Researcher: The site on this cupin from a Gemmatimonadota bacterium mixes a tyrosine-bearing loop with strands rich in both acidic and basic side chains. A nanobody has to cover the ring, satisfy the loop's backbone and find its way among the charges.

The target sequence is: MAAAREARQNGAAAEAGPDVKRFERPDRRLVFEQGSLEAIKVGGRMIGKGSYGPGWKWSRAAGGGGLPAHVGVVLSGRAKARERAGRETDLLPGDCFHLTTATDLRVVGYRPCEILYVSGVEGLMHKLQRQQ

The starting nanobody is: EVQLVESGGGLVQPGGSLRLSCAASGRSFRRAEIGWFRQAPGKGRELVASITAIGFITYYPDSVEGRFTISRDNAKRMVYLQMNSLRAEDTAVYYCAAHLSDPETGDTDYWGQGTQVTVSS

The predicted pose of the binder on its target:
């Protein structure tokens, strides 16, 4: 009651506009061979953007470490997710996907693959950063 | 299943132009995404242009955007790289490459033997 009234009377939070950020000014950035990964905190959520060049592969980039669980959307380019049993699934622009440790990820073709991460970008960034 | 032969390399002055050709043979050319790569001494291969099999959608890295143009003629089984406003840093061996994606057999890359481009005053 008193805390809610003080927040309204101070006006700062109630007068704050939309929370707008750009990946060009990320809160965190990791640059590695054949790619980059940016993360921003927007509306209390951590979202990310990965850009991976032709020939990039998670298992090579992460030194054999498993792929942390994450949810993403392919913005451009093409990738394949490979399960331990050998099944491969194409990830094409517009695809929304959930991948876990049981899966490897690689870019296919001669264009970069860009992925918007809805969740799990912190785990990805942590594992890739250890290989620096 | 795709064979690629590059031609058109040579010596050119800075600011000049050069057109590379890639002659393709094999049944799978029309299904292949085609790329031009270059390799300067002591460096890895770098993609400089690509074109998709369907829709002919092109890609160029920032280093050549606006100066290089890839095109393909499926009827003649030819791919071209037009290089304009050439600079000394464009000196490299240029390779034509084809990427095939097959749900049954996976992905395969085919490479030509390369053609030398030298930009010097």
């Amino acid at each position: 009651m008193a805390a809610a009234r003080e927040a309204r009377q101070n006006g700062a939070a109630a007068e704050a506009g939309p929370d707008v950020k750009r990946f060009e000014r990320p809160d965190r950035r990791l640059v590695f061979e054949q790619g980059s990964l940016e993360a921003i905190k927007v509306g209390g959520r951590m979202i990310g953007k990965g850009s991976y060049g032709p020939g990039w592969k998670w298992s090579r980039a992460a030194g054999g470490g498993g792929l942390p669980a994450h949810v993403g959307v392919v913005l451009s380019g093409r990738a394949k997710a490979r399960e331990r049993a050998g099944r491969e699934t194409d990830l094409l622009p517009g695809d929304c996907f959930h991948l876990t440790t049981a899966t490897d990820l690689r870019v296919v073709g001669y264009r970069p693959c860009e992925i918007l991460y809805v969740s799990g970008v912190e785990g990805l960034m942590h594992k890739l950063q250890r290989q620096q | 299943e795709v064979q690629l032969v590059e031609s058109g390399g040579g010596l050119v002055q800075p600011g000049g132009s050069l057109r590379l050709s890639c002659a393709a043979s094999g049944r799978s050319f029309r299904r292949a995404e085609i790329g031009w790569f270059r390799q300067a001494p002591g460096k890895g291969r770098e993609l400089v242009a690509s074109i998709t099999a369907i829709g002919f959608i092109t890609y160029y890295p920032d280093s050549v955007e606006g100066r290089f143009t890839i095109s393909r003629d499926n009827a003649k089984r030819m791919v071209y790289l037009q290089m304009n406003s050439l600079r000394a840093e464009d000196t490299a061996v240029y390779y034509c490459a084809a990427h095939l994606s097959d749900p049954e057999t996976g992905d395969t890359d085919y490479w030509g033997q390369g053609t030398q481009v030298t930009v010097s005053s």

Modeller: Every structure and outcome here is a prediction, with no measured affinity behind it. Numbering runs sequentially along each chain, not by an antibody scheme.

The starting model centres on target Y110. Binder F37, L47 and A97 lie against it, while E33, S50, A98, H99 and D109 hydrogen-bond to it. Binder D107 forms salt bridges with target K80 and R106.

Researcher: The starting design is the running best. How should S50->Y rank against it?

Modeller: Far below, by prediction. Binder S50, in CDR2, sits against target Y110 and hydrogen-bonds to its backbone. The variant has no reliable pose, but a plausible reading is that a bulky ring cannot fit where the small hydroxyl does.

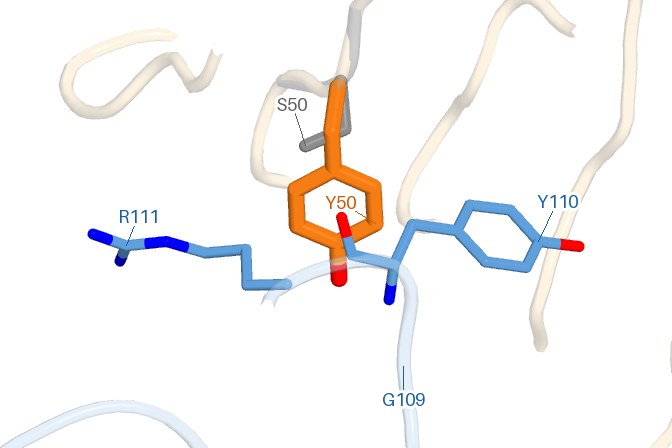
S50->Y laid onto the earlier pose near target G109, Y110 and R111, with the old side chain gray, the new one orange and target residues blue. Each close-up shows one of several predicted models, with close polar atoms joined by dashes; the text follows the consensus of the predictions, so the two can differ.

Researcher: Is A98->E/S101->H/D107->Y worse at binding than the running best?

Modeller: Yes, it is predicted to be far worse, and its placement is uncertain. In the running best's CDR3, A98 bonds through its backbone to target Y110, S101 bonds to target R78, and D107 pairs with target K80 and R106. Losing that acid could be costly, but the edits cannot be judged separately.

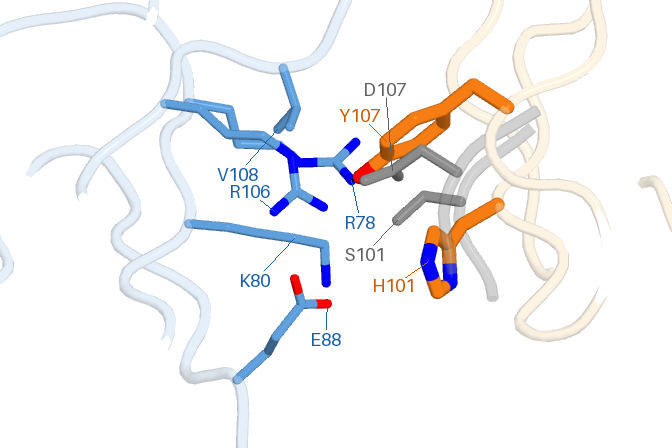
D107->Y and S101->H with target R78, K80, E88, R106 and V108.

Researcher: Does E33->I/S50->Y/A97->M improve binding?

Modeller: No, the prediction is a large regression, without a trustworthy pose. Binder E33 in CDR1, S50 and A97 in CDR3 all border target Y110. These edits remove a hydrogen-bonding acid and add bulk around the ring. S50->Y already fares badly alone, so this says little about the other two.

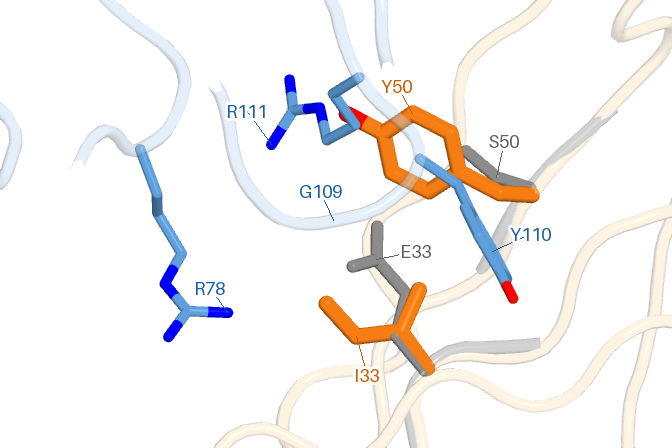
S50->Y and E33->I laid onto the earlier pose beside target R78, G109, Y110 and R111.

Researcher: Tell me what I57->D/Y59->L/A98->Y does to affinity.

Modeller: It lowers predicted affinity sharply. In CDR2, binder I57 only grazes target R111, while Y59 rests against target R111 and P112. Leucine gives up that flat ring, and tyrosine at binder position 98 might disturb the backbone bond to target Y110. With no dependable pose, these remain guesses.

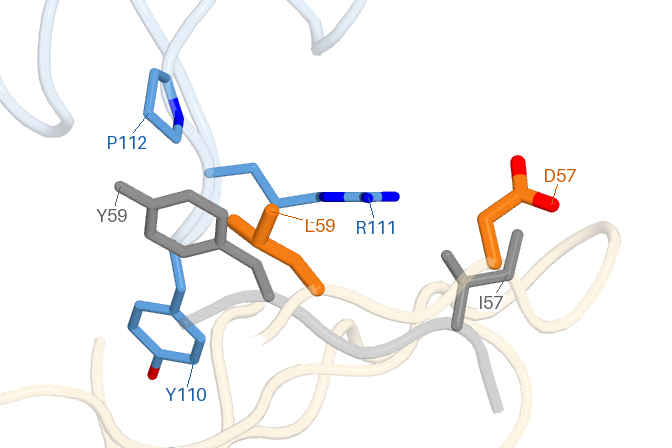
Y59->L and I57->D near target Y110, R111 and P112.

Researcher: Would H99->Y tighten or loosen the grip?

Modeller: Tighten it, according to the prediction. Like histidine, this CDR3 tyrosine lies along target G109 and Y110 and keeps the backbone hydrogen bond to Y110, but it also reaches target V108. Binder S101 gains a hydrogen bond to target K80 as well. The larger ring probably helps by covering more nonpolar surface. This variant becomes the running best.

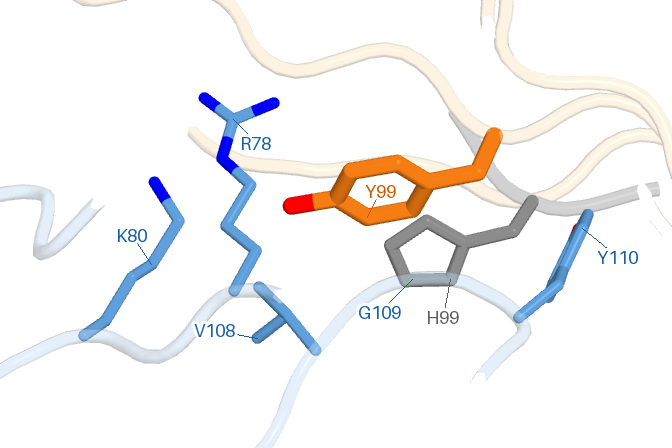
H99->Y with target R78, K80, V108, G109 and Y110.

Researcher: Where should D109->F rank against the running best?

Modeller: Far below it in predicted binding. Binder D109, late in CDR3, touches target Y110 and hydrogen-bonds to it. Phenylalanine cannot supply that bond, and no convincing pose emerges. Apparently an aromatic neighbour is no substitute for a polar partner here.

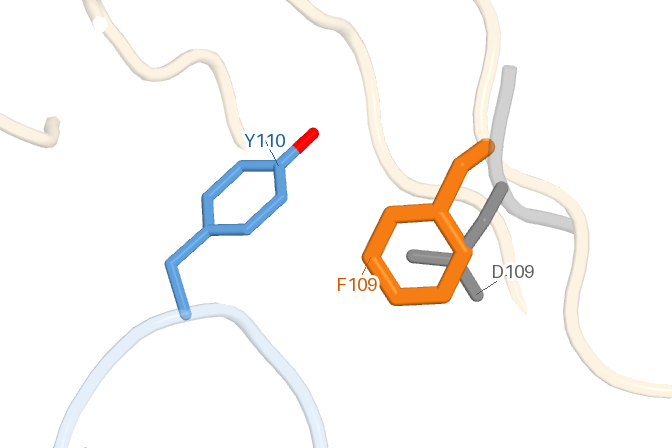
D109->F beside target Y110.

Researcher: Is G35->D/Y59->R/S101->K a worse binder?

Modeller: Yes, much worse by prediction, with the pose unresolved. Binder G35 in CDR1 just brushes target Y110, so aspartate may crowd it. The other edits put positive charge where the binder meets positive charge: position 59 by target R111, and position 101 by target K80. Repulsion is plausible, though no edit is isolated.

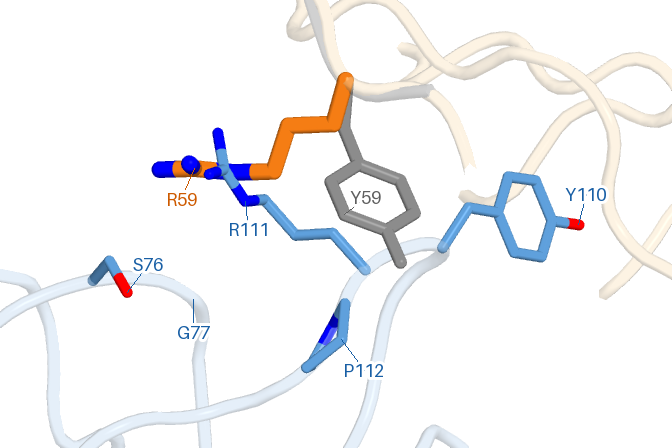
Y59->R laid onto the earlier pose near target S76, G77, Y110, R111 and P112.

Researcher: Does S101->D represent an improvement?

Modeller: Yes, a predicted improvement. The binder serine's hydrogen bond to target K80 becomes a salt bridge. The new aspartate also sits near the like charge of target D90, but attraction to the lysine seems to outweigh that. S101->D joins H99->Y in the running best.

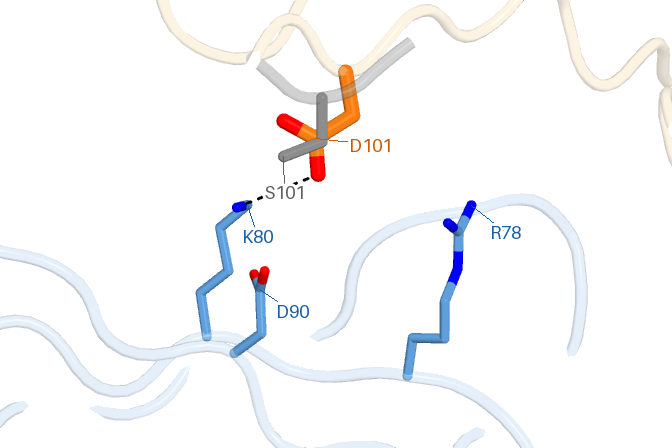
S101->D with target R78, K80 and D90.

Researcher: What does P103->Y do to affinity?

Modeller: It lowers the predicted affinity. Binder P103 in CDR3 has no lasting contact with the target. Tyrosine nestles among target K57, R82, D104 and R106, hydrogen-bonding to D104 and, through its backbone, to K57.

The pose shifts, however. Binder A97, Y99 and D101 gain contacts, while L47 and S50 lose their hold on target Y110. The new patch may come at too high a price around that ring. The edit is not kept.

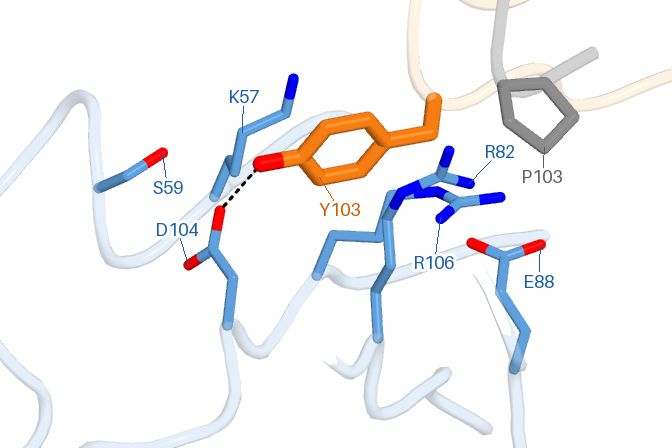
P103->Y, with the old binder laid onto the new pose, among target K57, S59, R82, E88, D104 and R106.

Researcher: Would D109->V tighten the grip or loosen it?

Modeller: Loosen it greatly, the prediction says. Valine loses the hydrogen bond to target Y110 and hardly reaches it. The binder shifts, picking up contacts with target R78, L92 and R111, while its E33 and S50 lose their bonds to the Y110 backbone. Both a large and a small hydrophobic replacement fare badly, which suggests the aspartate's polar group matters.

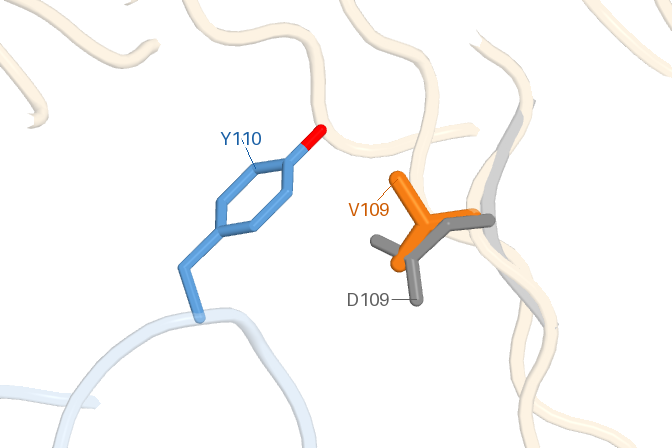
D109->V beside target Y110, with the old binder laid onto the new pose.

Researcher: How should Y59->I be ranked?

Modeller: Far below the running best, as predicted, and with no settled pose. This isolates binder position 59, whose ring lies against target R111 and P112. Flat aromatic faces suit arginine and proline, and a shorter, branched isoleucine probably cannot reproduce that fit.

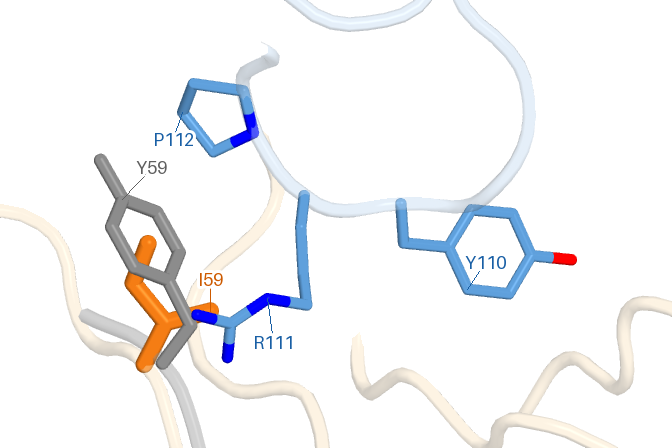
Y59->I near target Y110, R111 and P112.

Researcher: Is G55->R/I57->S/P103->Y worse than the running best?

Modeller: No, it is predicted to be better. In CDR2, binder G55 has no regular target contact, whereas arginine lies along target L92 and forms a salt bridge with target D95. Position 57 trades a faint touch on target R111 for faint ones on L92 and P93. Binder Y103 again settles among target K57, R82, D104 and R106.

The pose shifts, bringing binder E33 against target R78, L47 against R111, and I54 against D90. Binder E33 and S50 lose their bonds to the target Y110 backbone, so those appear dispensable in this arrangement. Since P103->Y alone lowers predicted binding, the CDR2 pair makes the difference. The arginine is the likelier cause, but it is never tested without the serine. All three edits enter the running best.

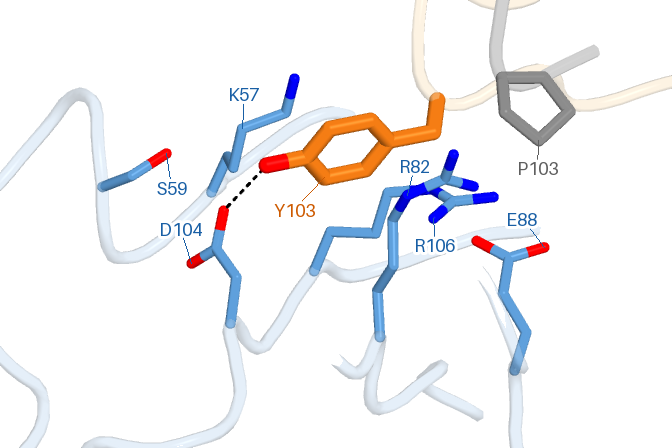
P103->Y, with the old binder laid onto the new pose, beside target K57, S59, R82, E88, D104 and R106.

Researcher: Does E104->R improve binding?

Modeller: No, predicted binding is about the same. Binder E104 in CDR3 forms a salt bridge with target R82, which arginine merely skims. The contacts do not explain why reversing the charge costs so little, though exposed salt bridges often contribute only weakly. The running best keeps E104.

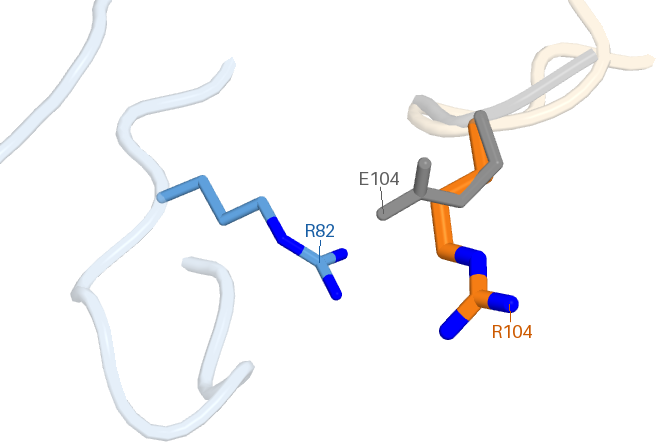
E104->R beside target R82.

Researcher: Tell me the effect of S50->G/Y99->R/D107->G on affinity.

Modeller: Predicted affinity falls. In the running best, binder S50 and D107 make only marginal contact, with target Y110 and V107 respectively, and the glycines lose even that. Arginine at binder position 99 keeps the hydrogen bonds to target G109 and Y110 but no longer covers V108. Binder E33 also leaves target R78, and L47 leaves Y110 and R111. Losing the ring could matter, as could the glycines' flexibility, and this round cannot separate them.

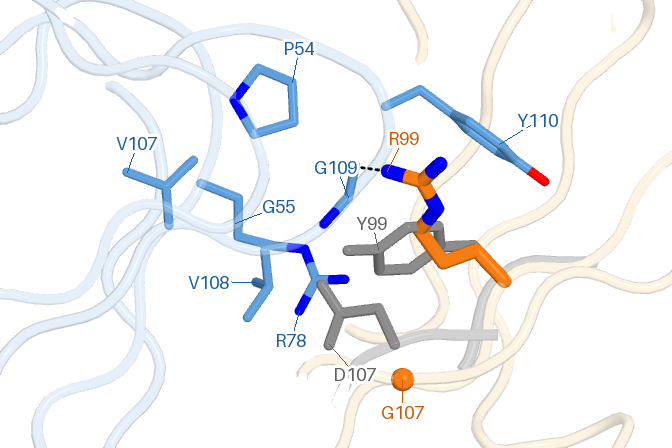
Y99->R and D107->G with target P54, G55, R78, V107, V108, G109 and Y110.

Researcher: Would I34->A tighten or loosen the grip?

Modeller: Neither, likely, as the predictions are comparable. This CDR1 position is at the fringe of target Y110 with either side chain. Binder E33, S50 and A97 gain contacts with that tyrosine, yet no clear advantage follows. The running best is unchanged.

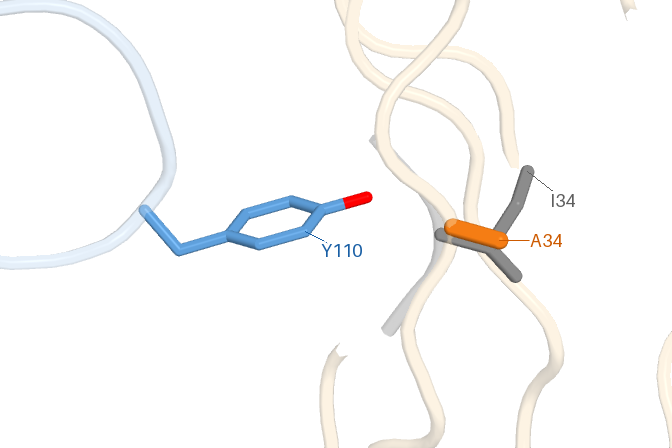
I34->A near target Y110.

Researcher: How should I34->Q/Y103->T/D107->L rank against the running best?

Modeller: Far below in predicted binding, and no credible pose is found. Threonine is probably too short to replace binder Y103 among target K57, R82, D104 and R106. Binder I34 and D107 have little target contact, but changing them could disturb the nanobody's own loops. The cause cannot be pinned on any one edit.

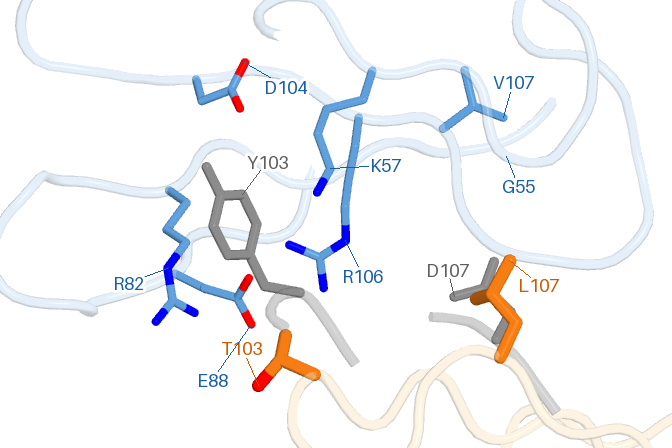
Y103->T and D107->L laid onto the earlier pose near target G55, K57, R82, E88, D104, R106 and V107.

Researcher: Which design comes out best overall?

Modeller: The one carrying G55->R/I57->S/H99->Y/S101->D/P103->Y. It is predicted to bind far better than the start, and its interface is modelled with confidence.

Its sequence is: EVQLVESGGGLVQPGGSLRLSCAASGRSFRRAEIGWFRQAPGKGRELVASITAIRFSTYYPDSVEGRFTISRDNAKRMVYLQMNSLRAEDTAVYYCAAYLDDYETGDTDYWGQGTQVTVSS

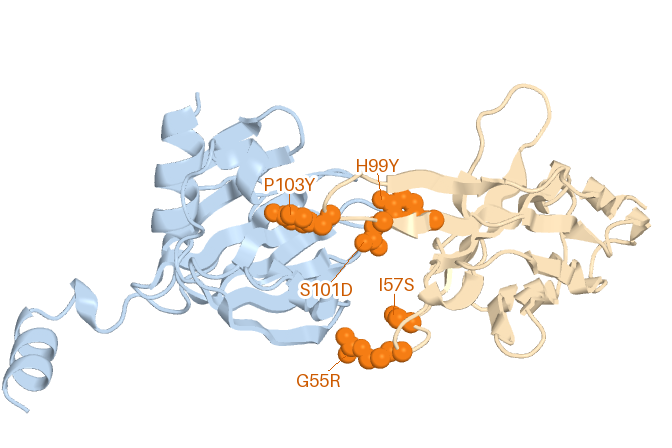
The whole final complex, with the target pale blue, the binder pale orange and side chains that differ from the start as orange spheres.

Researcher: What does this target want from a binder?

Modeller: The predictions favor a close fit around target Y110, supplied by binder E33, F37 and L47 and the backbone of residues 97 to 99. They favor tyrosine at binder position 99 to cover target V108, and at 59 to meet target R111.

Around that core, they favor matched charges. Binder D101 pairs with target K80 and R106 despite nearby E88, binder E33 with target R78, and binder R55 with target D95. Binder Y103 adds a further patch, but is favored only in company with R55 and S57. Binder positions 34 and 104 tolerate the single edits made there.

The predictions argue against a bulky ring at binder position 50, isoleucine in place of Y59, and hydrophobic replacements for D109. They also caution against judging an edit by its new contacts alone, since the rest of the binder may move.